The starting design was a nanobody (VHH) against an antibiotic biosynthesis monooxygenase from Alphaproteobacteria.

Starting design: EVQLVESGGGLVQPGRSLTLSCAASGFTIKGLGPGWYRQAPGKQRELVAAIYGETIDYADSVKGRFTISRDNAKNSIYLQMNSLRPEDTALYYCAALDFLRMRSYWGQGTQVTVSS

Target: MYGLIGKITAVAGKSDELASILVEGTKNMPGCVSYTIAKCTEESDLLWITEVWLDKSNHEASLQLPAVQAAIGKGRPLIAGMERVATTNPVE

Predicted starting complex, target first:
């Protein structure tokens, strides 16, 4: 399995709107085991993203999904930064 | 060693035009989501124009006046700004969003000032 841990900084005051767009765009992705979008309790515009995939190719293919493309288009104006923190090999 | 360098800003009168340039080094801009953002004093940074795949997005406030383009051979993007207004006054940033790797790259910005 392939894990990805990252964070997305929203434009100030836009994290709820960005989170909603990301939640809608990441439903029903083939090979996605879990996809968690979490608002940081210590920084109001920071979203933590934790992903687990069956393999890396499923994650790469997800960027071609119509729902993901739509989320990128809608979310892009609301993104102030993105940082991949780690890739992982989930134990389970 | 990754850099985005903006150029082409300046002081212009309302109704005039400017072209901004952004050159990328240390990475290939093709295949990423490059774009232009701006930030006026005391305001939040906002998207001006962006390319992702074959899709081009513009902020509503600039549609019909601004055109983004990309030259993959020069690893660069451009922003043609026509019919400039005082409200276009801002620091303009070049950025590239890498959604596959979840990374973003930002330039230092180039100032555009539109005043009589």
């Amino acid at each position: 399995m392939y894990g990805l841990i990252g964070k997305i900084t929203a434009v100030a005051g836009k994290s709820d709107e960005l989170a909603s767009i990301l939640v809608e765009g990441t439903k029903n992705m083939p090979g996605c085991v879990s996809y968690t979008i979490a608002k940081c309790t210590e920084e109001s515009d920071l979203l933590w993203i934790t992903e687990v995939w069956l393999d890396k190719s499923n994650h790469e293919a997800s960027l071609q999904l119509p729902a993901v493309q739509a989320a990128i288009g809608k979310g892009r104006p609301l993104i102030a930064g993105m940082e991949r923190v780690a890739t992982t090999n989930p134990v389970e | 060693e990754v850099q985005l360098v903006e150029s082409g800003g300046g002081l212009v009168q309302p109704g005039r035009s400017l072209t901004l340039s952004c050159a990328a080094s240390g990475f290939t801009i093709k295949g990423l989501g490059p774009g232009w953002y701006r930030q006026a004093p005391g305001k939040q940074r906002e998207l001006v124009a962006a390319i992702y795949g074959e899709t081009i997005d513009y902020a509503d406030s600039v549609k019909g006046r601004f055109t983004i383009s990309r030259d993959n051979a020069k690893n660069s993007i451009y922003l043609q700004m026509n019919s400039l207004r005082p409200e276009d006054t801002a620091l303009y940033y070049c950025a590239a969003l890498d959604f596959l790797r979840m990374r973003s790259y930002w330039g230092q910005g180039t100032q555009v000032t539109v005043s009589s």

All structures and binding effects here were computed, and none was measured. Numbering runs sequentially along each chain, with no antibody scheme.

The binder's CDR3 lay along a target strand, making backbone hydrogen bonds to target Met82, Glu83 and Arg84, while its Leu97, Phe99, Leu100 and Met102 rested against the sheet and helices. CDR1, CDR2 and framework Leu47 met the helical stretch bearing target Ile72, Arg76 and Pro77.

## Round 1

Gly33Glu and Pro34Leu changed CDR1, where the glycine's backbone had hydrogen-bonded to target Arg76 and the proline had grazed it. The variant was predicted to bind more tightly than the start and became the working design. Glu33 formed a salt bridge with target Arg76, Leu34 made no lasting contact, and binder Tyr37 and Arg45 gained hydrogen bonds to the target backbone. Either charge pairing or a loop freed from proline may have helped.

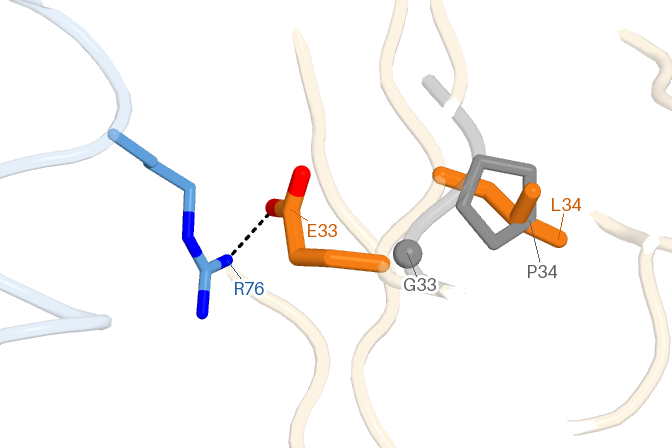
Gly33Glu and Pro34Leu, with old side chains in gray, new ones in orange and target Arg76 in blue. The close-ups each come from a single predicted structure, whose polar contacts are dashed; the text follows the consensus of the predictions, so the two can differ.

## Round 2

Arg101Trp came with Met102Val. The arginine had brushed target Arg84, and the methionine had lain against target Gly6, Ile8, Ile49 and Arg84. Predicted affinity stood far below the working design's, and no reliable pose emerged. Short, branched valine may have fitted the sheet poorly, though the bulky tryptophan could also have interfered.

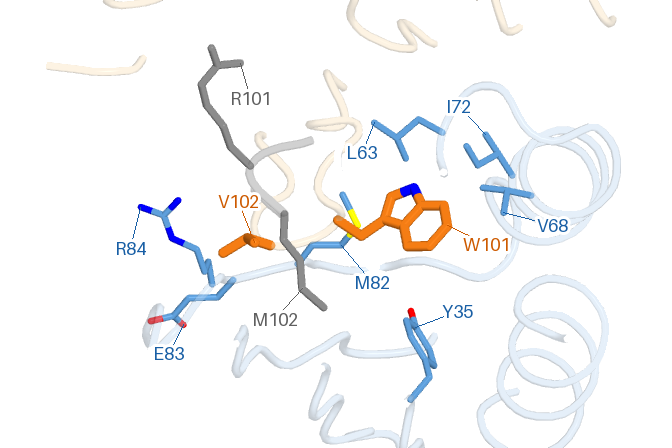
Met102Val and Arg101Trp laid onto the earlier pose, near target Leu63, Met82 and Arg84.

## Round 3

The swaps were Asp98Ser, Met102Ile and Ser104Met. Asp98 had skimmed target Met82, Met102 had covered the sheet, and Ser104 had hydrogen-bonded to the backbone of target Met82. Together they were expected to lower affinity sharply. The binder could not be placed with confidence, perhaps because it lost the serine hydroxyl or again had a branched residue at 102.

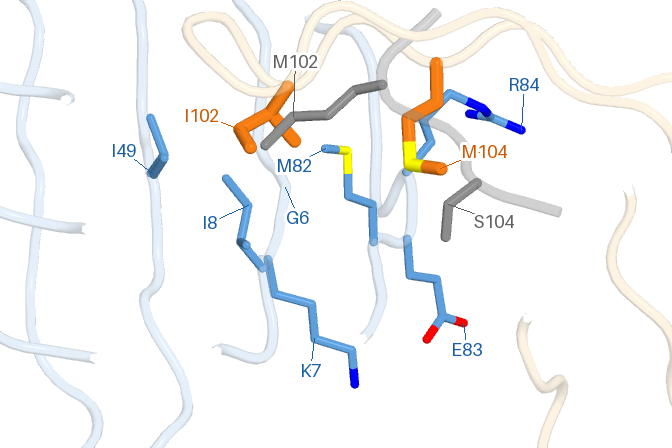
Met102Ile and Ser104Met with target Gly6, Ile8, Ile49 and Met82.

## Round 4

Glu33Gly removed the salt bridge to target Arg76, and Met102Phe enlarged the side chain over target Gly6. The pair was predicted to benefit binding and was carried forward. Phe102 additionally reached target Leu4, Lys7 and Met82, while binder Leu34 and Tyr37 made new hydrogen bonds to target Arg76. Since glycine has no side chain, target Gly6 plausibly left a hollow that suited a flat ring.

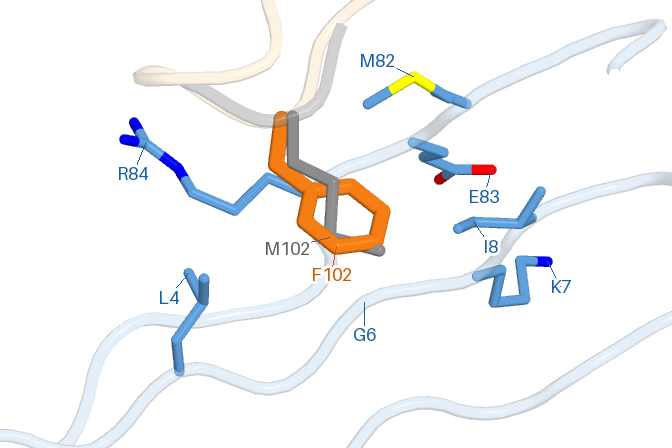
Met102Phe among target Leu4, Gly6, Lys7, Ile8 and Met82.

## Round 5

Gly35Asn altered a marginal contact with target Arg76, and Arg103Lys replaced a residue leaning on the like-charged target Arg84. The computed effect was to destabilize binding. Lys103 kept the charge conflict. Binder Asp57 gained a salt bridge to target Arg76, but binder Leu34, Tyr37 and Tyr52 lost hydrogen bonds, which may have outweighed it.

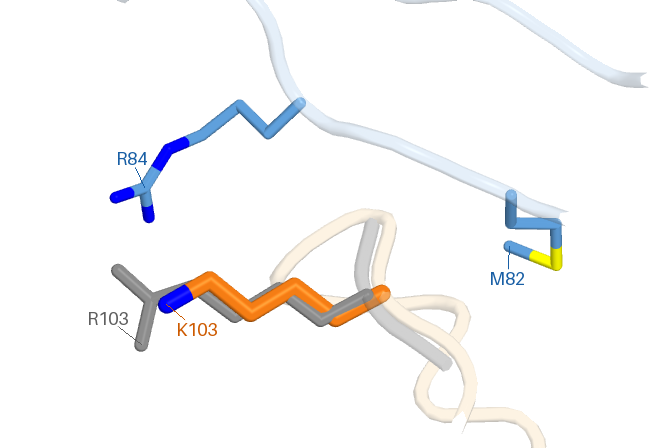
Arg103Lys beside target Met82 and Arg84.

## Round 6

Gly33Ser was paired with Phe99Lys. The glycine had hardly met target Arg76, whereas the phenylalanine had nestled among target Ile72, Arg76, Ile79 and Met82. These swaps greatly weakened modelled binding and left no dependable pose. A positive charge probably suited neither that greasy patch nor its arginine.

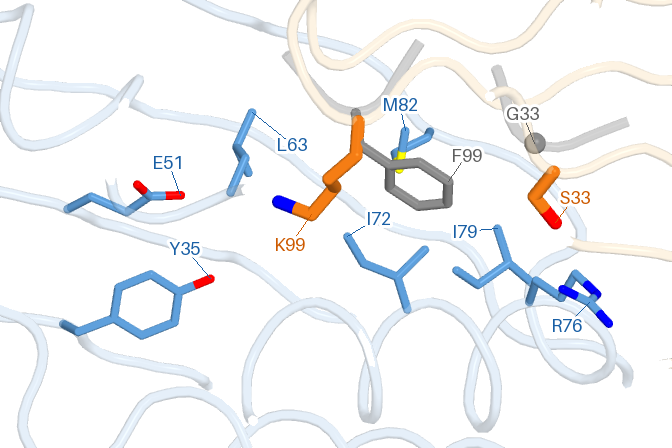
Phe99Lys and Gly33Ser with target Ile72, Arg76, Ile79 and Met82.

## Round 7

This round combined Tyr52Phe, Leu100Ala and Arg101Glu. Tyr52 had hydrogen-bonded to target Gln69 and touched Ile72, Leu100 had rested on target Glu60 and Leu63, and Arg101 had grazed target Arg84. The variant was predicted to be tighter and became the working design. Phe52 lay against target Ile72 and Arg76, Ala100 made little contact, and Glu101 formed a salt bridge with target Arg84. The charge reversal was a plausible cause, though it was not tested alone.

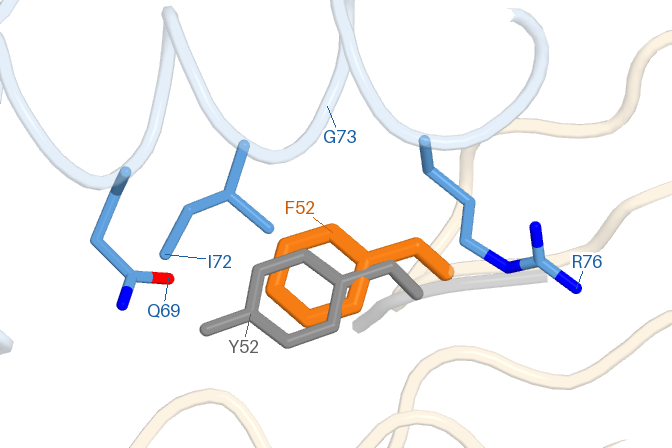
Tyr52Phe beside target Gln69, Ile72, Gly73 and Arg76.

## Round 8

Gly35Glu and Phe102Asp put acids in place of a glycine near target Arg76 and the ring covering the sheet. Computed affinity fell far below that of the working design. Glu35 and Asp102 formed salt bridges with target Arg76 and Arg84 respectively, but Asp102 gave up the hydrophobic contacts and sat near target Glu51. The new pairings apparently could not offset lost packing and repulsion.

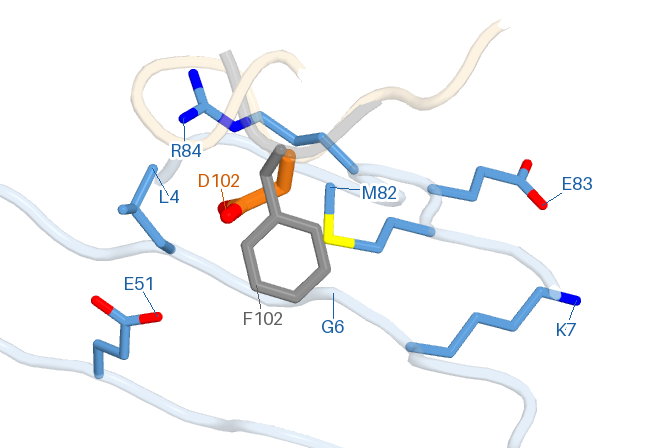
Phe102Asp with target Leu4, Gly6, Glu51 and Arg84.

## Round 9

Phe52Pro removed the ring on target Ile72 and Arg76, while Phe102Tyr added a hydroxyl to the ring on the sheet. They were expected to reduce affinity substantially. Pro52 scarcely reached the target, and Tyr102 hydrogen-bonded to target Glu51. Lost helix packing, a distorted CDR2 or the cost of burying a hydroxyl could each have contributed.

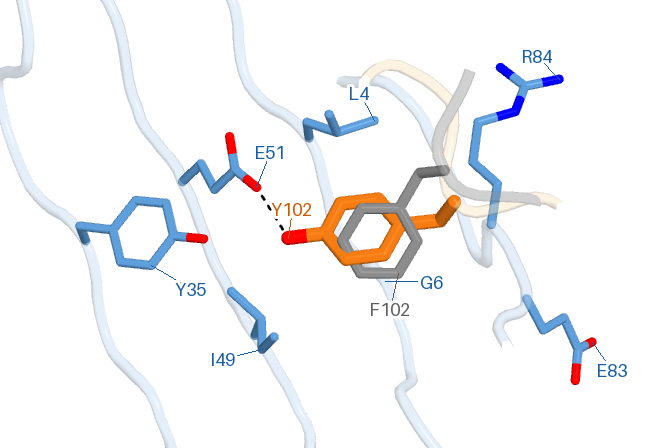
Phe102Tyr with target Leu4, Gly6, Ile49 and Glu51.

## Round 10

Phe102Met and Arg103Val replaced the ring over target Gly6 and the arginine against target Arg84. For predicted binding, this was highly detrimental. Met102 missed target Leu4, Lys7 and Ile8, and Val103 made only glancing contact. Thinner packing seemed to cost more than removing the like charge returned.

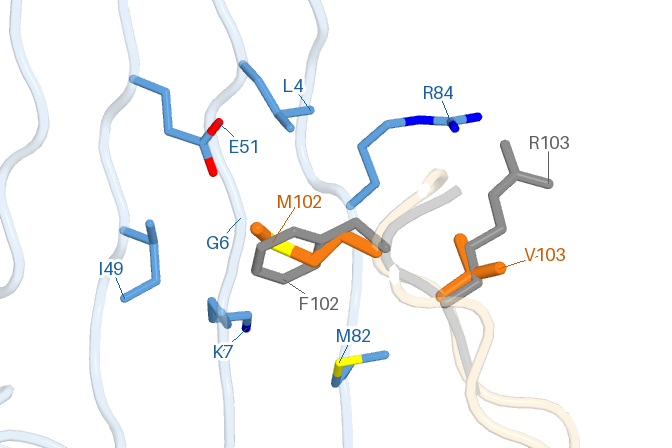
Phe102Met and Arg103Val near target Gly6, Ile49, Met82 and Arg84.

## Round 11

Lys30Ile changed a residue with no persistent target contact, and Phe52Tyr changed the ring on target Ile72 and Arg76. The computed effect was about neutral, so the working design stayed. Ile30 remained off the interface, while Tyr52 regained the hydrogen bond to target Gln69 and touched Gly73. That bond may merely have replaced one to water.

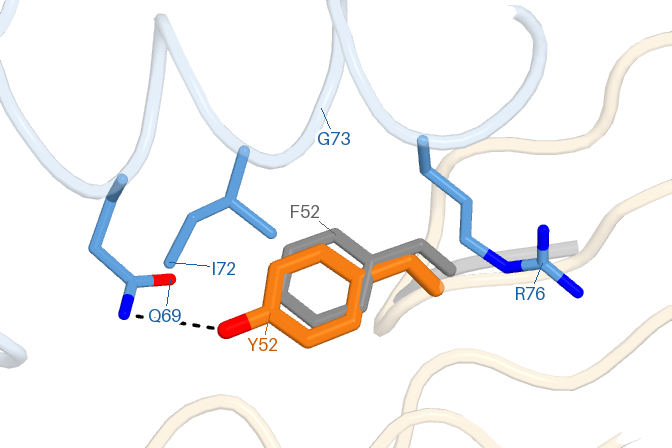
Phe52Tyr against target Gln69, Ile72, Gly73 and Arg76.

## Round 12

Thr55Gln came with Phe102Leu. The threonine had skimmed target Gly73, and the phenylalanine had spanned the sheet. The swaps weakened modelled binding severely. Gln55 hydrogen-bonded to the backbone of target Gly73, but Leu102 lost target Gly6, Lys7 and Met82, suggesting that hydrophobicity could not substitute for the ring's shape.

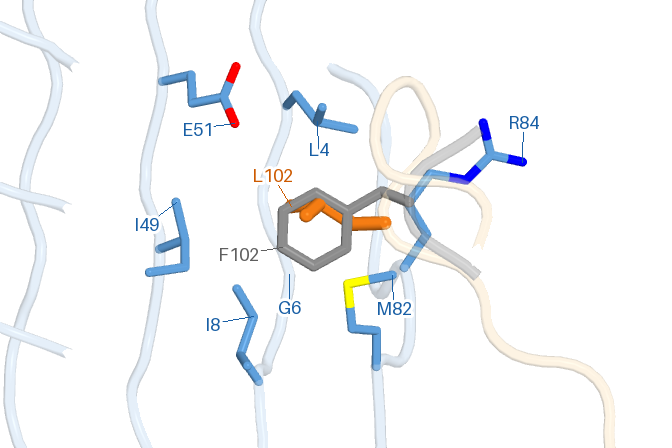
Phe102Leu among target Leu4, Gly6, Ile8 and Ile49.

## Round 13

Gly33Ala added a methyl group at a faint contact with target Arg76, and Phe102Met again replaced the ring on the sheet. The binder was predicted to be looser than the working design. Ala33 gained nothing, and Met102 packed only against target Gly6, Ile49 and Arg84. As in round 10, reduced coverage of the sheet was a likely factor.

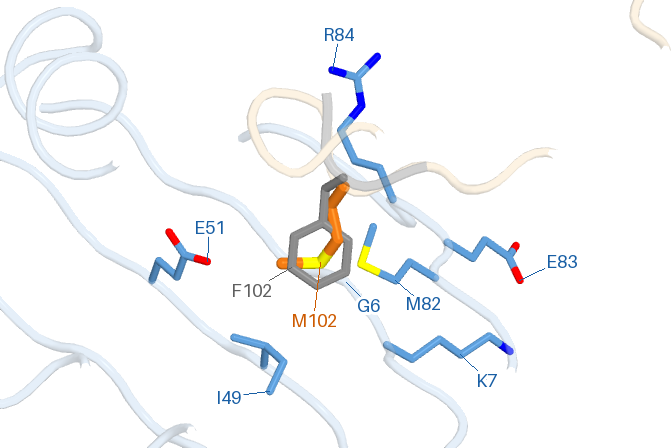
Phe102Met with target Gly6, Ile49 and Arg84.

## Round 14

Phe52Tyr was joined by Ala100Glu. The ring had lain on target Ile72 and Arg76, and the alanine had just reached target His59 and Leu63. Predicted affinity rose above the working design's, and both swaps were kept. Tyr52 hydrogen-bonded to target Gln69, and Glu100 settled against target Leu63. Since Phe52Tyr had appeared neutral in round 11, the longer side chain at 100 was the likelier contributor.

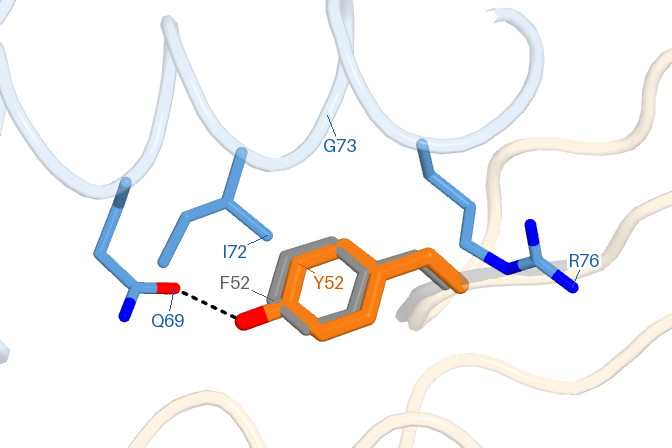
Phe52Tyr beside target Gln69, Ile72, Gly73 and Arg76.

## Round 15

Leu34Phe and Ala50Thr enlarged residues by the helix. The leucine's backbone had hydrogen-bonded to target Arg76, and the alanine had sat against target Arg76 and Pro77. The pair was expected to lower affinity greatly. Both new residues only grazed the target, and binder Tyr37 lost its hydrogen bond to target Arg76. The added bulk may have prevented a close fit.

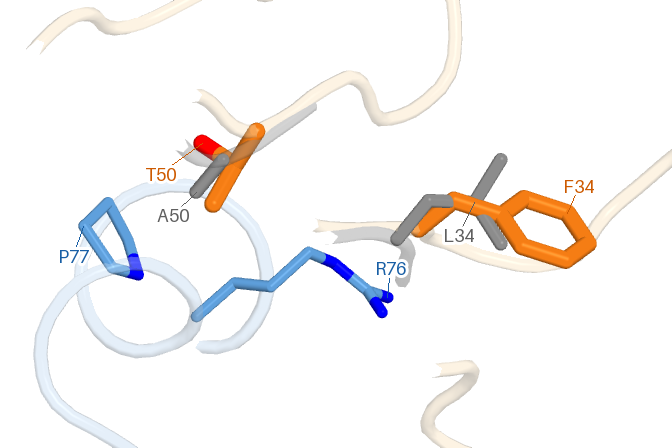
Ala50Thr and Leu34Phe near target Arg76 and Pro77.

## Round 16

Tyr52Phe removed the hydroxyl bonded to target Gln69, and Glu100Asn replaced the acid on target Leu63. The change was strongly detrimental to computed binding. Phe52 retained only target Ile72, Asn100 still touched target Leu63, and binder Tyr37 and Leu97 lost contacts with target Arg76. Phe52 had been tolerated earlier, which cast suspicion on Asn100, but the contacts did not explain so large a drop.

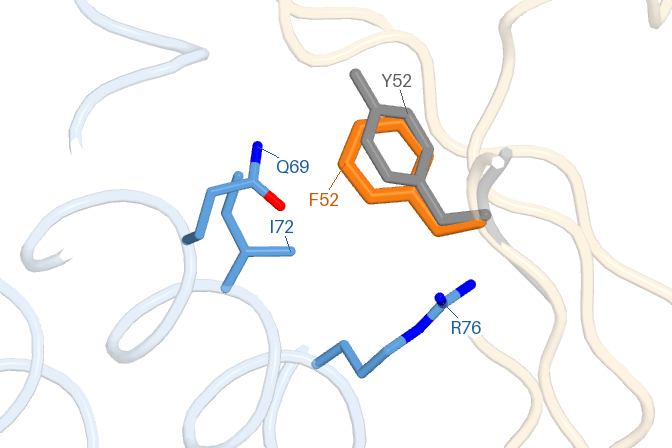
Tyr52Phe, with the old binder laid onto the new pose, beside target Gln69, Ile72 and Arg76.

## Round 17

Gly33Arg and Ile51Asn replaced residues in slight contact with target Arg76. They were predicted to destabilize binding heavily, and no trustworthy pose was found. Arg33 may have repelled the target arginine, or Asn51 may have unsettled the fold beneath CDR2.

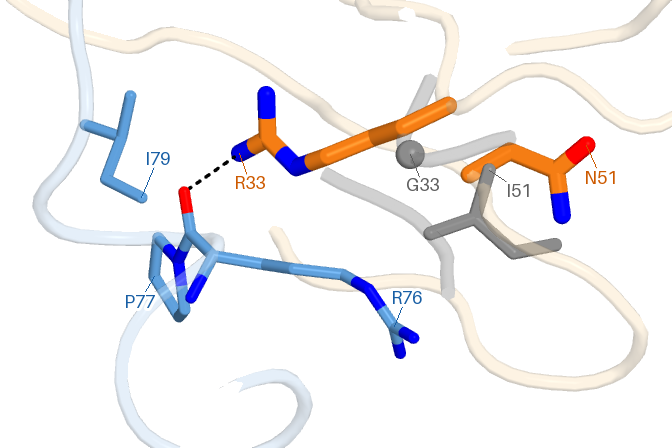
Gly33Arg and Ile51Asn with target Arg76, Pro77 and Ile79.

## Round 18

The swaps were Asp57Tyr, Leu97Tyr and Phe102Asn. Asp57 had touched target Pro77, Leu97 had met target Arg76, Ile79 and Met82, and Phe102 had covered the sheet. Together they made modelled binding far weaker and left the pose uncertain. Crowding by the tyrosines and a small polar residue at 102 were both plausible causes.

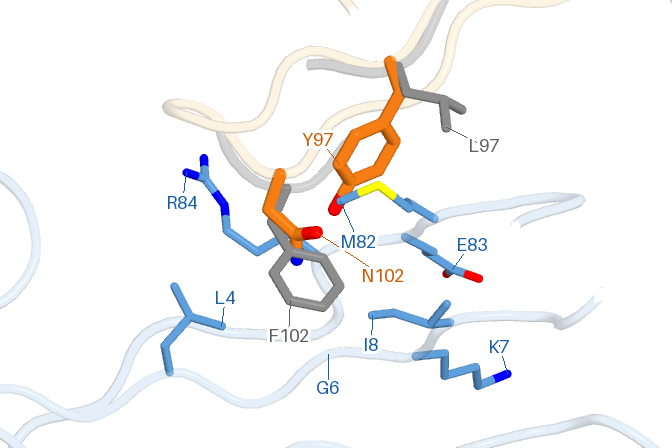
Phe102Asn and Leu97Tyr laid onto the earlier pose, near target Leu4, Gly6, Ile8 and Met82.

## Round 19

Asp98Ala, Arg103Glu and Ser104Asp came together. Asp98 had brushed target Met82, Arg103 had sat near target Arg84, and Ser104 had hydrogen-bonded to the backbone of target Met82. The variant was predicted to be much looser and could not be positioned reliably. Aspartate cannot donate a hydrogen bond as serine does, which may have disrupted the strand pairing.

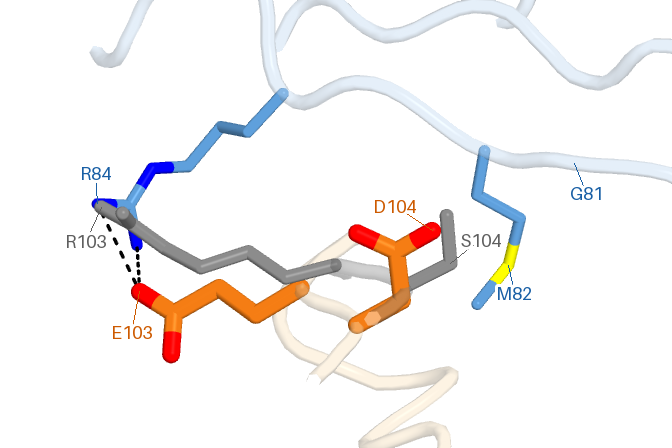
Ser104Asp and Arg103Glu with target Gly81, Met82 and Arg84.

## The resulting design

The round 14 design ranked highest, with far better predicted binding than the start. It carried Pro34Leu, Leu100Glu, Arg101Glu and Met102Phe, and its interface was modelled with confidence.

Final design: EVQLVESGGGLVQPGRSLTLSCAASGFTIKGLGLGWYRQAPGKQRELVAAIYGETIDYADSVKGRFTISRDNAKNSIYLQMNSLRPEDTALYYCAALDFEEFRSYWGQGTQVTVSS

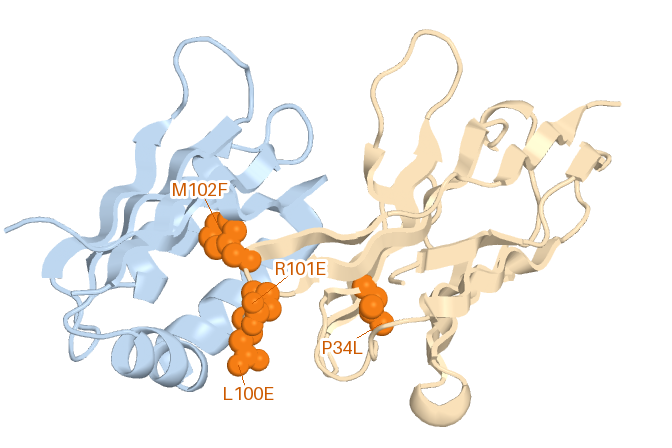
The final complex, with the target in pale blue, the binder in pale orange and side chains that differ from the start as orange spheres.

Because swaps always came in groups, preferences for single positions remained inferences. The predictions most consistently favored phenylalanine at binder position 102, covering target Gly6 amid Leu4, Ile8 and Ile49. Every variant that replaced it with an aliphatic, polar or acidic residue, or even tyrosine, ranked lower. Elsewhere in CDR3 they favored hydrophobic Leu97 and Phe99 against target Ile79 and Met82, Ser104 bonded to the target strand, Glu100 on target Leu63, and Glu101 opposite target Arg84.

At the helix, the predictions favored an aromatic ring at binder position 52, small residues at 33, 35 and 50, and hydrogen bonds from binder Tyr37 and the Leu34 backbone to target Arg76. They disfavored variants that brought positive charge near that arginine, crowded the helix, or traded hydrophobic packing for extra salt bridges and hydrogen bonds.